# Mutating a minibinder against thioredoxin

The target was thioredoxin from Planomicrobium sp. YIM 101495.

Target sequence: MAIVHGTDQNFKQEIAEGLVLVDFWATWCGPCKMIAPVLEELDAEMSDKVKIVKVDVDENQGTASDYGIMSIPTLLLMKDGETVDKVVGFRPKEALAELVNQHA

Starting binder sequence: SRFADALFVTRFLQENGFSEEAHEEFVRFAEQVRDADAFREVRELAEEAEREGMSEEEFRERFREIAREYLRRQ

The predicted pose of the binder on its target:
Amino acid sequence: MAIVHGTDQNFKQEIAEGLVLVDFWATWCGPCKMIAPVLEELDAEMSDKVKIVKVDVDENQGTASDYGIMSIPTLLLMKDGETVDKVVGFRPKEALAELVNQHA
Amino acid sequence: SRFADALFVTRFLQENGFSEEAHEEFVRFAEQVRDADAFREVRELAEEAEREGMSEEEFRERFREIAREYLRRQ
């Protein structure tokens, strides 16, 4: 499954069911750019276990506000529409894979 | 809102190349402080820092003064 771009319009639907890893990012965020290739690798290896949704906080301020995003990068792991874990700052692929596997 | 103010400060720290330690201090502040005025004051400090070319050391010192005041109040 390809990485989904979450928006203020579709976010609730995109996170409603299953295990979803949400990446809050912005174009000005250097560490966010380092996470992008990590997420592509994670998607290629684990798309049967987790859906990846990316949210640009500048374009989607309502979603960022609704989930209390005060710093980026922030990743939320969501299960059936509820946040079950949160990571602030850069993490390598192995750490994110472990997080996904803990909640799969 | 405090979320918008917090993201403004995060952007400031990143665009001005502030250390990981500065970022971590702000994240801890954002996790502990509930008062929206605190976030507005830190945003105003960041705006002053951009106008005047404030060093990271001076920014962090003044940031800690703001954080201490609001944590003392809650």
């Amino acid at each position: 499954m390809a990485i989904v771009h979450g928006t203020d319009q579709n976010f609730k639907q995109e996170i409603a069911e299953g295990l979803v890893l949400v990446d809050f990012w912005a174009t000005w965020c250097g560490p966010c750019k380092m996470i992008a290739p990590v997420l592509e690798e994670l998607d290629a290896e684990m798309s049967d276990k987790v859906k990846i949704v990316k949210v640009d906080v500048d374009e989607n301020q309502g979603t960022a506000s609704d989930y209390g995003i005060m710093s980026i990068p922030t990743l939320l792991l969501m299960k059936d529409g509820e946040t079950v874990d949160k990571v602030v700052g850069f993490r390598p692929k192995e750490a994110l894979a472990e997080l996904v596997n803990q909640h799969a | 809102s405090r979320f918008a103010d917090a993201l403004f400060v995060t952007r400031f720290l990143q665009e001005n190349g502030f250390s990981e330690e500065a970022h971590e201090e702000f994240v801890r502040f954002a996790e502990q402080v509930r008062d929206a005025d605190a976030f507005r004051e830190v945003r105003e400090l960041a705006e002053e820092a951009e106008r005047e070319g404030m060093s990271e050391e001076e920014f962090r010192e003044r940031f800690r003064e703001i954080a201490r005041e609001y944590l003392r109040r809650q």

Every structure described here, and every gain, loss or tie in binding, was computed rather than measured.

## Design 1: F3L, L7I, T10S and R11L

With F3L, L7I, T10S and R11L, all in helix 1, the binder was predicted to rank far below its parent, the starting sequence. In the parent, F3 had rested against target S65, G68 and M70, and L7 against target V57, M70 and S71. Binder T10 and R11 had both touched target W28, with T10 also hydrogen-bonding to the backbone of target M70. The variant could not be placed reliably on the target, so its contacts were unknown and no single mutation could be blamed.

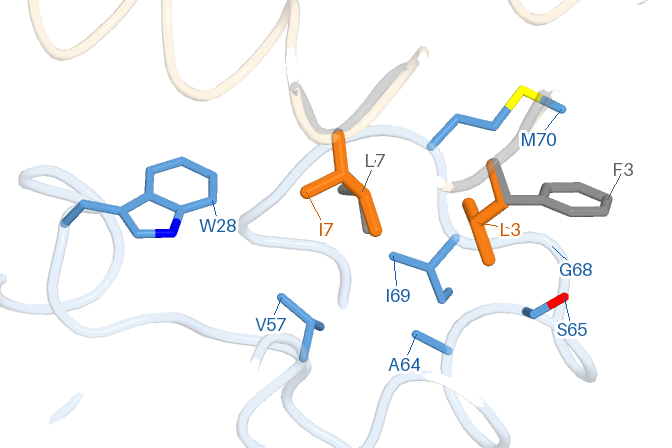
Binder mutations L7I and F3L, overlaid on the parent's pose near target W28, V57, S65 and M70, with old side chains gray, new ones orange and target residues blue. Dashes in these pictures mark polar contacts in a single prediction; the text goes by what most predictions agree on, which may be fewer bonds.

## Design 2: A6I, L7R, V27T and F39V

If tested, a binder carrying A6I, L7R, V27T and F39V was expected to come out far behind the parent. A6 and L7 in helix 1 and F39 in helix 3 had all met target M70, while V27 in helix 2 had touched target V88. No dependable binding pose emerged. Adding a charge and reshaping the nonpolar surface around that methionine may have spoiled the fit, although the four effects could not be separated.

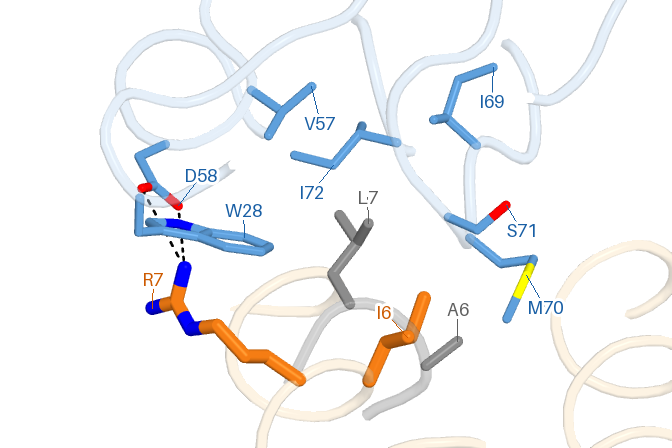
Binder mutations L7R and A6I, with target W28, V57, M70 and S71.

## Design 3: E52S

For this binder, E52S was predicted to be roughly neutral. Neither glutamate nor serine at this helix 3 position made a lasting contact with the target, which probably explained why removing the charge mattered so little. The parent was retained.

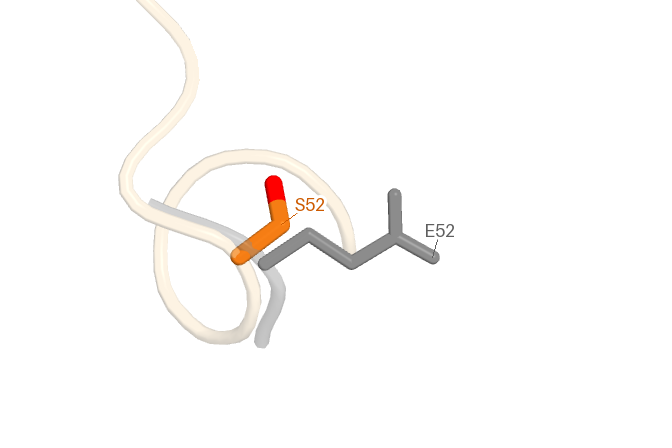
Binder mutation E52S, with no target residue near enough to draw.

## Design 4: F3L, A6L, R11M and Q14I

Predicted affinity for the variant with F3L, A6L, R11M and Q14I fell sharply. In the parent's helix 1, F3 and A6 had touched target M70, and R11 and Q14 had touched target W28. Q14 had also met target C29 and hydrogen-bonded to the backbone of target I72. The variant's position on the target was uncertain. Isoleucine has no side-chain group for such a bond, but that was only one possible cause among four mutations.

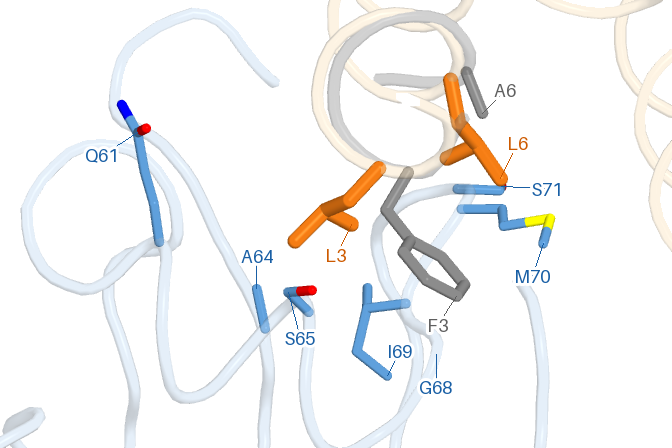
Binder mutations F3L and A6L, overlaid on the parent's pose beside target S65, G68, I69 and M70.

## Design 5: F3Q

With F3Q, the binder was predicted to rank above the parent. Near the start of helix 1, phenylalanine had lain against target S65, G68 and M70. Glutamine kept the first two contacts, exchanged M70 for I69 and formed a hydrogen bond to the I69 backbone. This stretch of the target apparently suited an amide, which can pair with an exposed backbone group, better than a nonpolar ring. F3Q was carried forward, and this design became the parent.

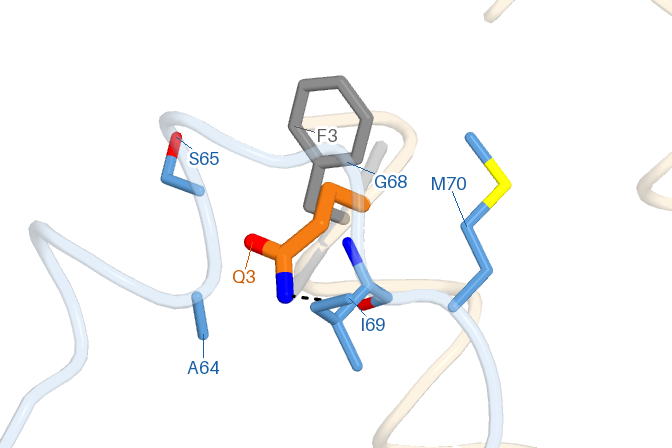
Binder mutation F3Q, with target S65, G68, I69 and M70.

## Design 6: R2I, R11L, Q14F and V27N

The combination of R2I, R11L, Q14F and V27N was expected to finish far behind the parent if tested. Binder R2 had touched target M70, R11 and Q14 had flanked target W28, and V27 had met target V88. The mutations made three polar helix 1 positions hydrophobic and one hydrophobic helix 2 position polar. With no trustworthy pose for the variant, the loss could not be traced to particular contacts.

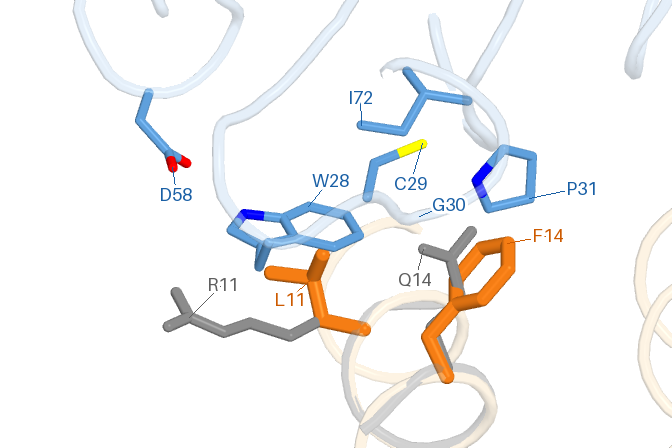
Binder mutations Q14F and R11L, overlaid on the parent's pose near target W28, C29 and I72.

## Design 7: Q3F, F8Y, T10L and V27D

Together, Q3F, F8Y, T10L and V27D were predicted to hinder binding severely. Restoring F3 removed the hydrogen bond to target I69. Binder L10 still touched target W28 and S71 but lacked threonine's bond to the M70 backbone. Binder D27 traded packing against target V88 for a hydrogen bond to S71, while position 8 stayed clear of the target. Binder L7 and Q14 also lost contacts. Undoing F3Q probably contributed, but the other mutations' shares were unresolved.

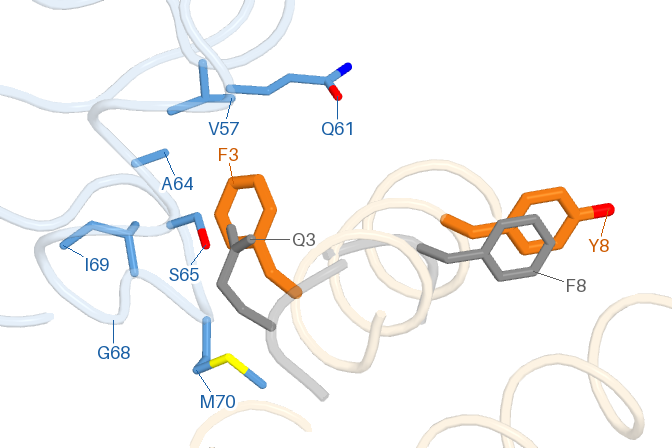
Binder mutations Q3F and F8Y, with target S65, G68, I69 and M70.

## Design 8: T10M

Predicted affinity for the T10M variant dropped steeply. Methionine kept threonine's contacts with target W28 and S71 but lost the hydrogen bond to the M70 backbone. Along helix 1, binder L7 lost target I69 and M70, and binder Q3 exchanged target S65 for M70. In this parent, the longer side chain seemed to shift the helix without making up for the missing bond.

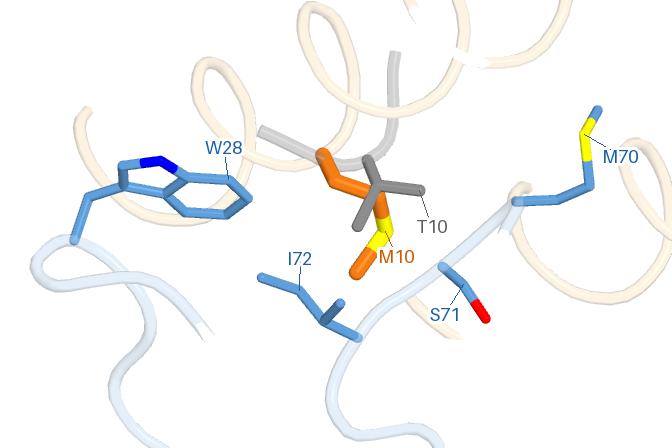
Binder mutation T10M, with target W28, M70, S71 and I72.

## Design 9: Q32R

With Q32R, the binder was predicted to rank alongside the parent. This helix 2 position had no persistent target contact as either residue, so the added positive charge apparently found no partner. The parent was unchanged.

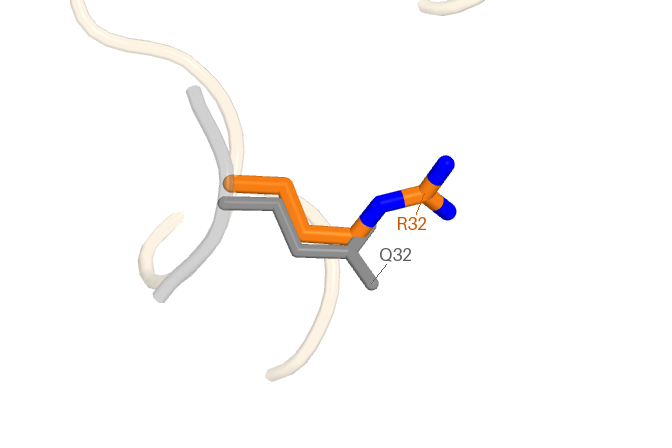
Binder mutation Q32R, with no target residue close enough to show.

## Design 10: T10S

If tested, T10S was expected to come out ahead of the parent. Serine kept the contact with target S71, gave up W28 and hydrogen-bonded to the backbone of I72 instead of M70. Binder Q3 gained a contact with target M70, while binder R2 and L7 lost theirs and L7 also left target I69. Removing threonine's methyl group may have let the hydroxyl reach a better partner in this loop. Its presence in design 1 showed how a group of mutations could mask a useful one. The binder with Q3 and S10 became the parent.

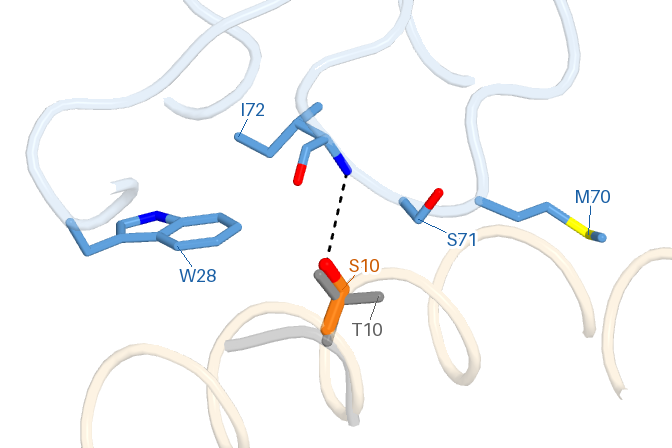
Binder mutation T10S, with target W28, M70, S71 and I72.

## Design 11: R2M, Q3H, Q14Y and F39K

For this binder, R2M, Q3H, Q14Y and F39K were jointly predicted to hinder binding greatly. H3 lacked glutamine's hydrogen bond to target I69, K39 only grazed target M70 where phenylalanine had packed, and M2 lost arginine's faint contact with it. Binder Y14 retained the bond to target I72 and added a contact with P31. Elsewhere, binder E31 gained a salt bridge to target K86, while binder V27 lost target V88. The losses evidently outweighed the gains, though none was isolated.

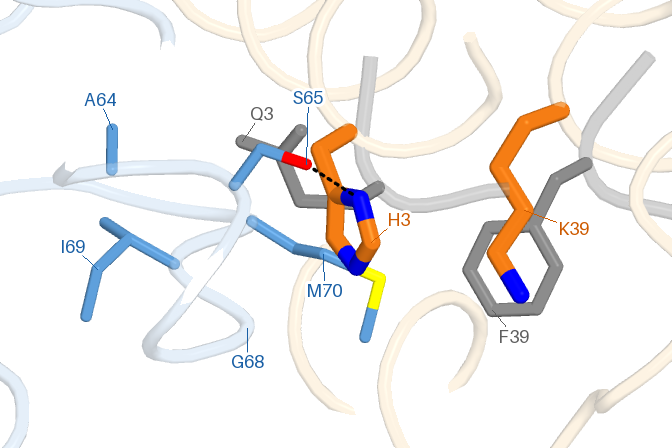
Binder mutations Q3H and F39K, with target S65, G68, I69 and M70.

## Design 12: H23Y

Predicted affinity for the H23Y variant fell a long way. In helix 2, histidine had only brushed target S71 and I72, whereas tyrosine hydrogen-bonded to the I72 backbone. Binder Q14 gained a bond to the backbone of target G30, and binder S10 exchanged target S71 for W28. The contacts did not readily explain the decline, although Y23 and S10 may have competed for the same part of the loop. The parent was kept.

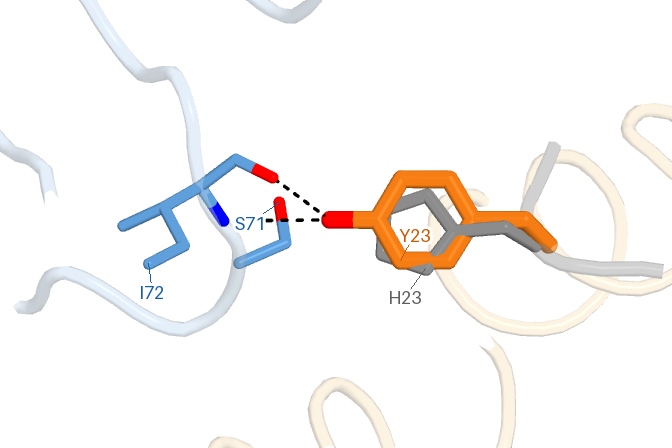
Binder mutation H23Y, with target S71 and I72.

## Design 13: S10M, E20M, H23Y and Q32R

With S10M, E20M, H23Y and Q32R, the binder was predicted to rank above the parent. M10 gave up serine's hydrogen bond to target I72 and packed against W28 and S71, while binder Y23 bonded to the I72 backbone. Y23 and M20, whose predecessor had made no stable contact, both lay against target P31, whose nonpolar ring suits such side chains. Binder R32 remained off the interface. Binder Q14 gained a bond to target G30, though binder Q3 and A6 lost some packing.

M10 and Y23 had each been unfavorable when introduced alone, so their value depended on their surroundings. Plausibly, tyrosine took over the backbone bond while methionine filled the adjacent space, but M20 could also have been decisive. All four mutations passed into the new parent.

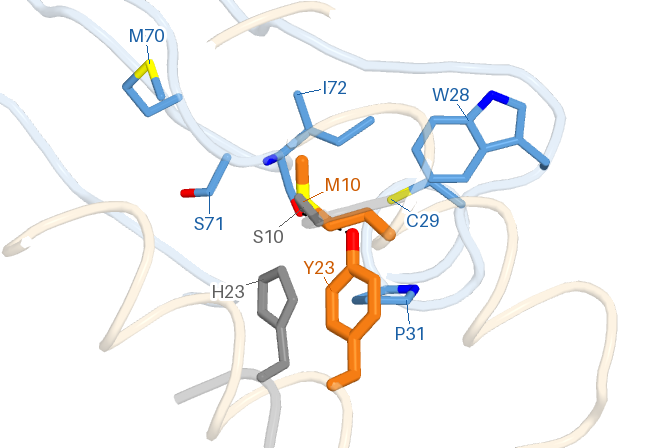
Binder mutations S10M and H23Y, with target W28, P31, S71 and I72.

## Design 14: M10N

M10N was expected to finish far behind the parent if tested. Asparagine still touched target W28 and S71 and added a hydrogen bond to the I72 backbone. However, binder M20 and Y23 both lost target P31, and binder L7 lost target V57. As in design 12, a small polar residue at position 10 fared poorly alongside Y23, perhaps because both sought the same backbone.

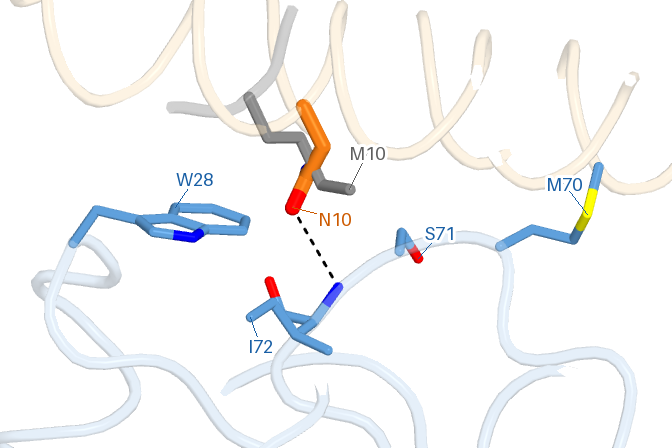
Binder mutation M10N, with target W28, M70, S71 and I72.

## Design 15: L13M

For this binder, L13M was predicted to leave binding about the same. Although it lay in helix 1, position 13 did not consistently touch the target before or after, and the similar hydrophobic side chain was apparently tolerated. The mutation was not kept.

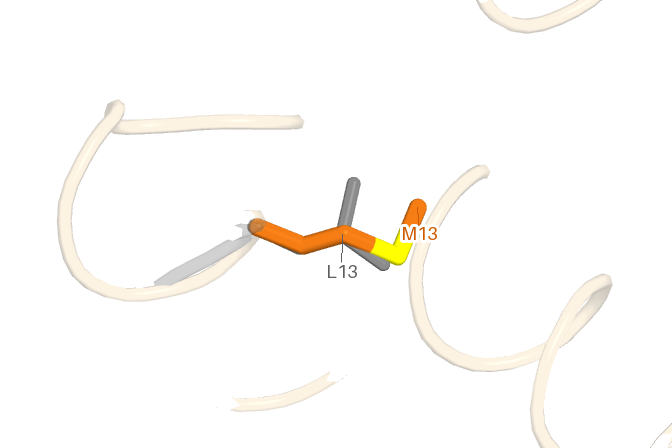
Binder mutation L13M, with no target residue within drawing range.

## Design 16: L7A

Predicted affinity for the L7A variant stayed about level. Leucine had packed against target W28 and V57, whereas alanine merely skimmed W28. Binder M10 gained a contact with target I72, which may have compensated, or leucine may have contributed little in this parent. L7 was retained.

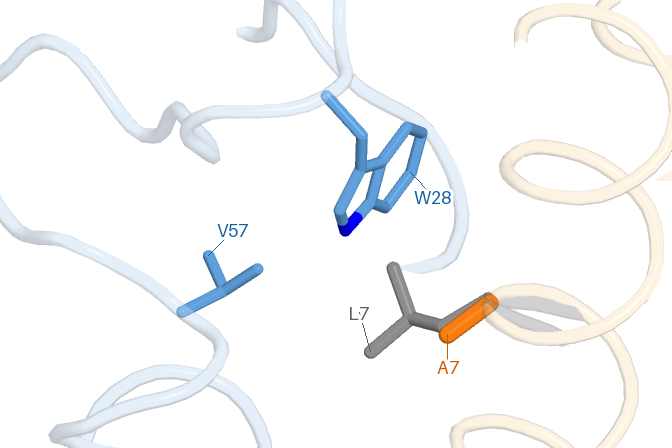
Binder mutation L7A, with target W28 and V57.

## Design 17: E31L

With E31L, the binder was predicted to rank below the parent. The helix 2 glutamate had formed a salt bridge with target K86, hydrogen-bonded to S71 and touched V88. Leucine preserved only the V88 contact, and binder A30 lost target M70. The carboxylate's two polar interactions probably mattered more than extra hydrophobicity, and E31 stayed.

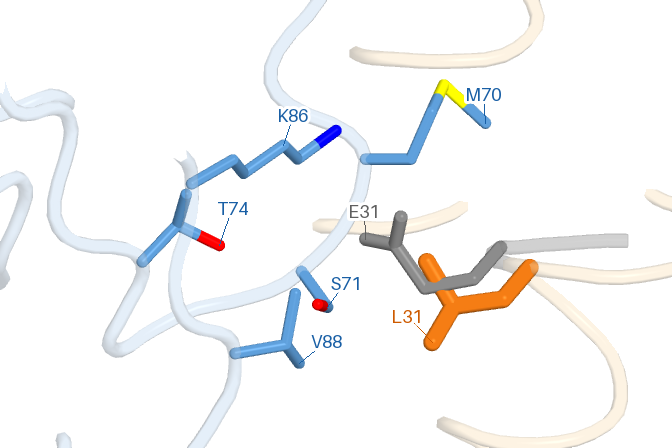
Binder mutation E31L, with target S71, K86 and V88.

## The best design and what the target favored

Design 13 was the best overall, with a confidently modelled interface and predicted binding far better than at the start. Its net mutations were F3Q, T10M, E20M, H23Y and Q32R.

Final binder sequence: SRQADALFVMRFLQENGFSMEAYEEFVRFAERVRDADAFREVRELAEEAEREGMSEEEFRERFREIAREYLRRQ

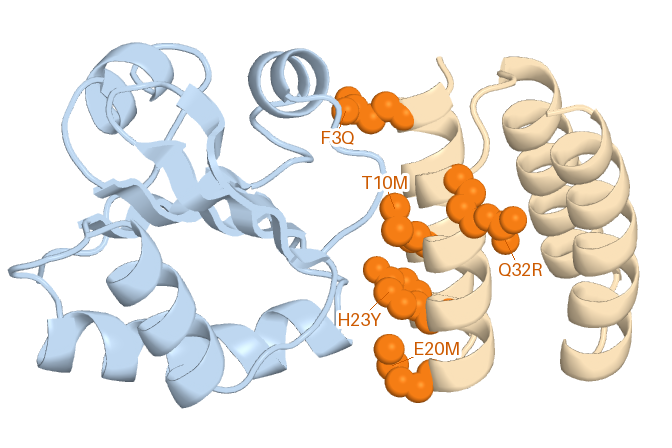
The final complex, with the target pale blue, the binder pale orange and side chains that differ from the start as orange spheres.

The predictions favored a binder that paired with the backbone of the target's I69 to I72 loop and covered nearby W28, P31 and M70. Glutamine suited binder position 3, bonding to target A64 and I69, and glutamate suited position 31, bridging to target K86. Position 10 favored serine alongside H23, but methionine alongside M20 and Y23, which covered target P31. Binder R11 and Q14 against target W28, V27 against S71, and R2, A30 and F39 against M70 completed the surface, although none was tested alone. Binder positions 7, 13, 32 and 52 tolerated the single substitutions tried.

The predictions argued against returning an aromatic ring to position 3, removing the charge at position 31, introducing M10 or Y23 without their companions, and pairing Y23 with a small polar residue at position 10. They also disfavored replacing several established contact residues at once, which often left no reliable pose.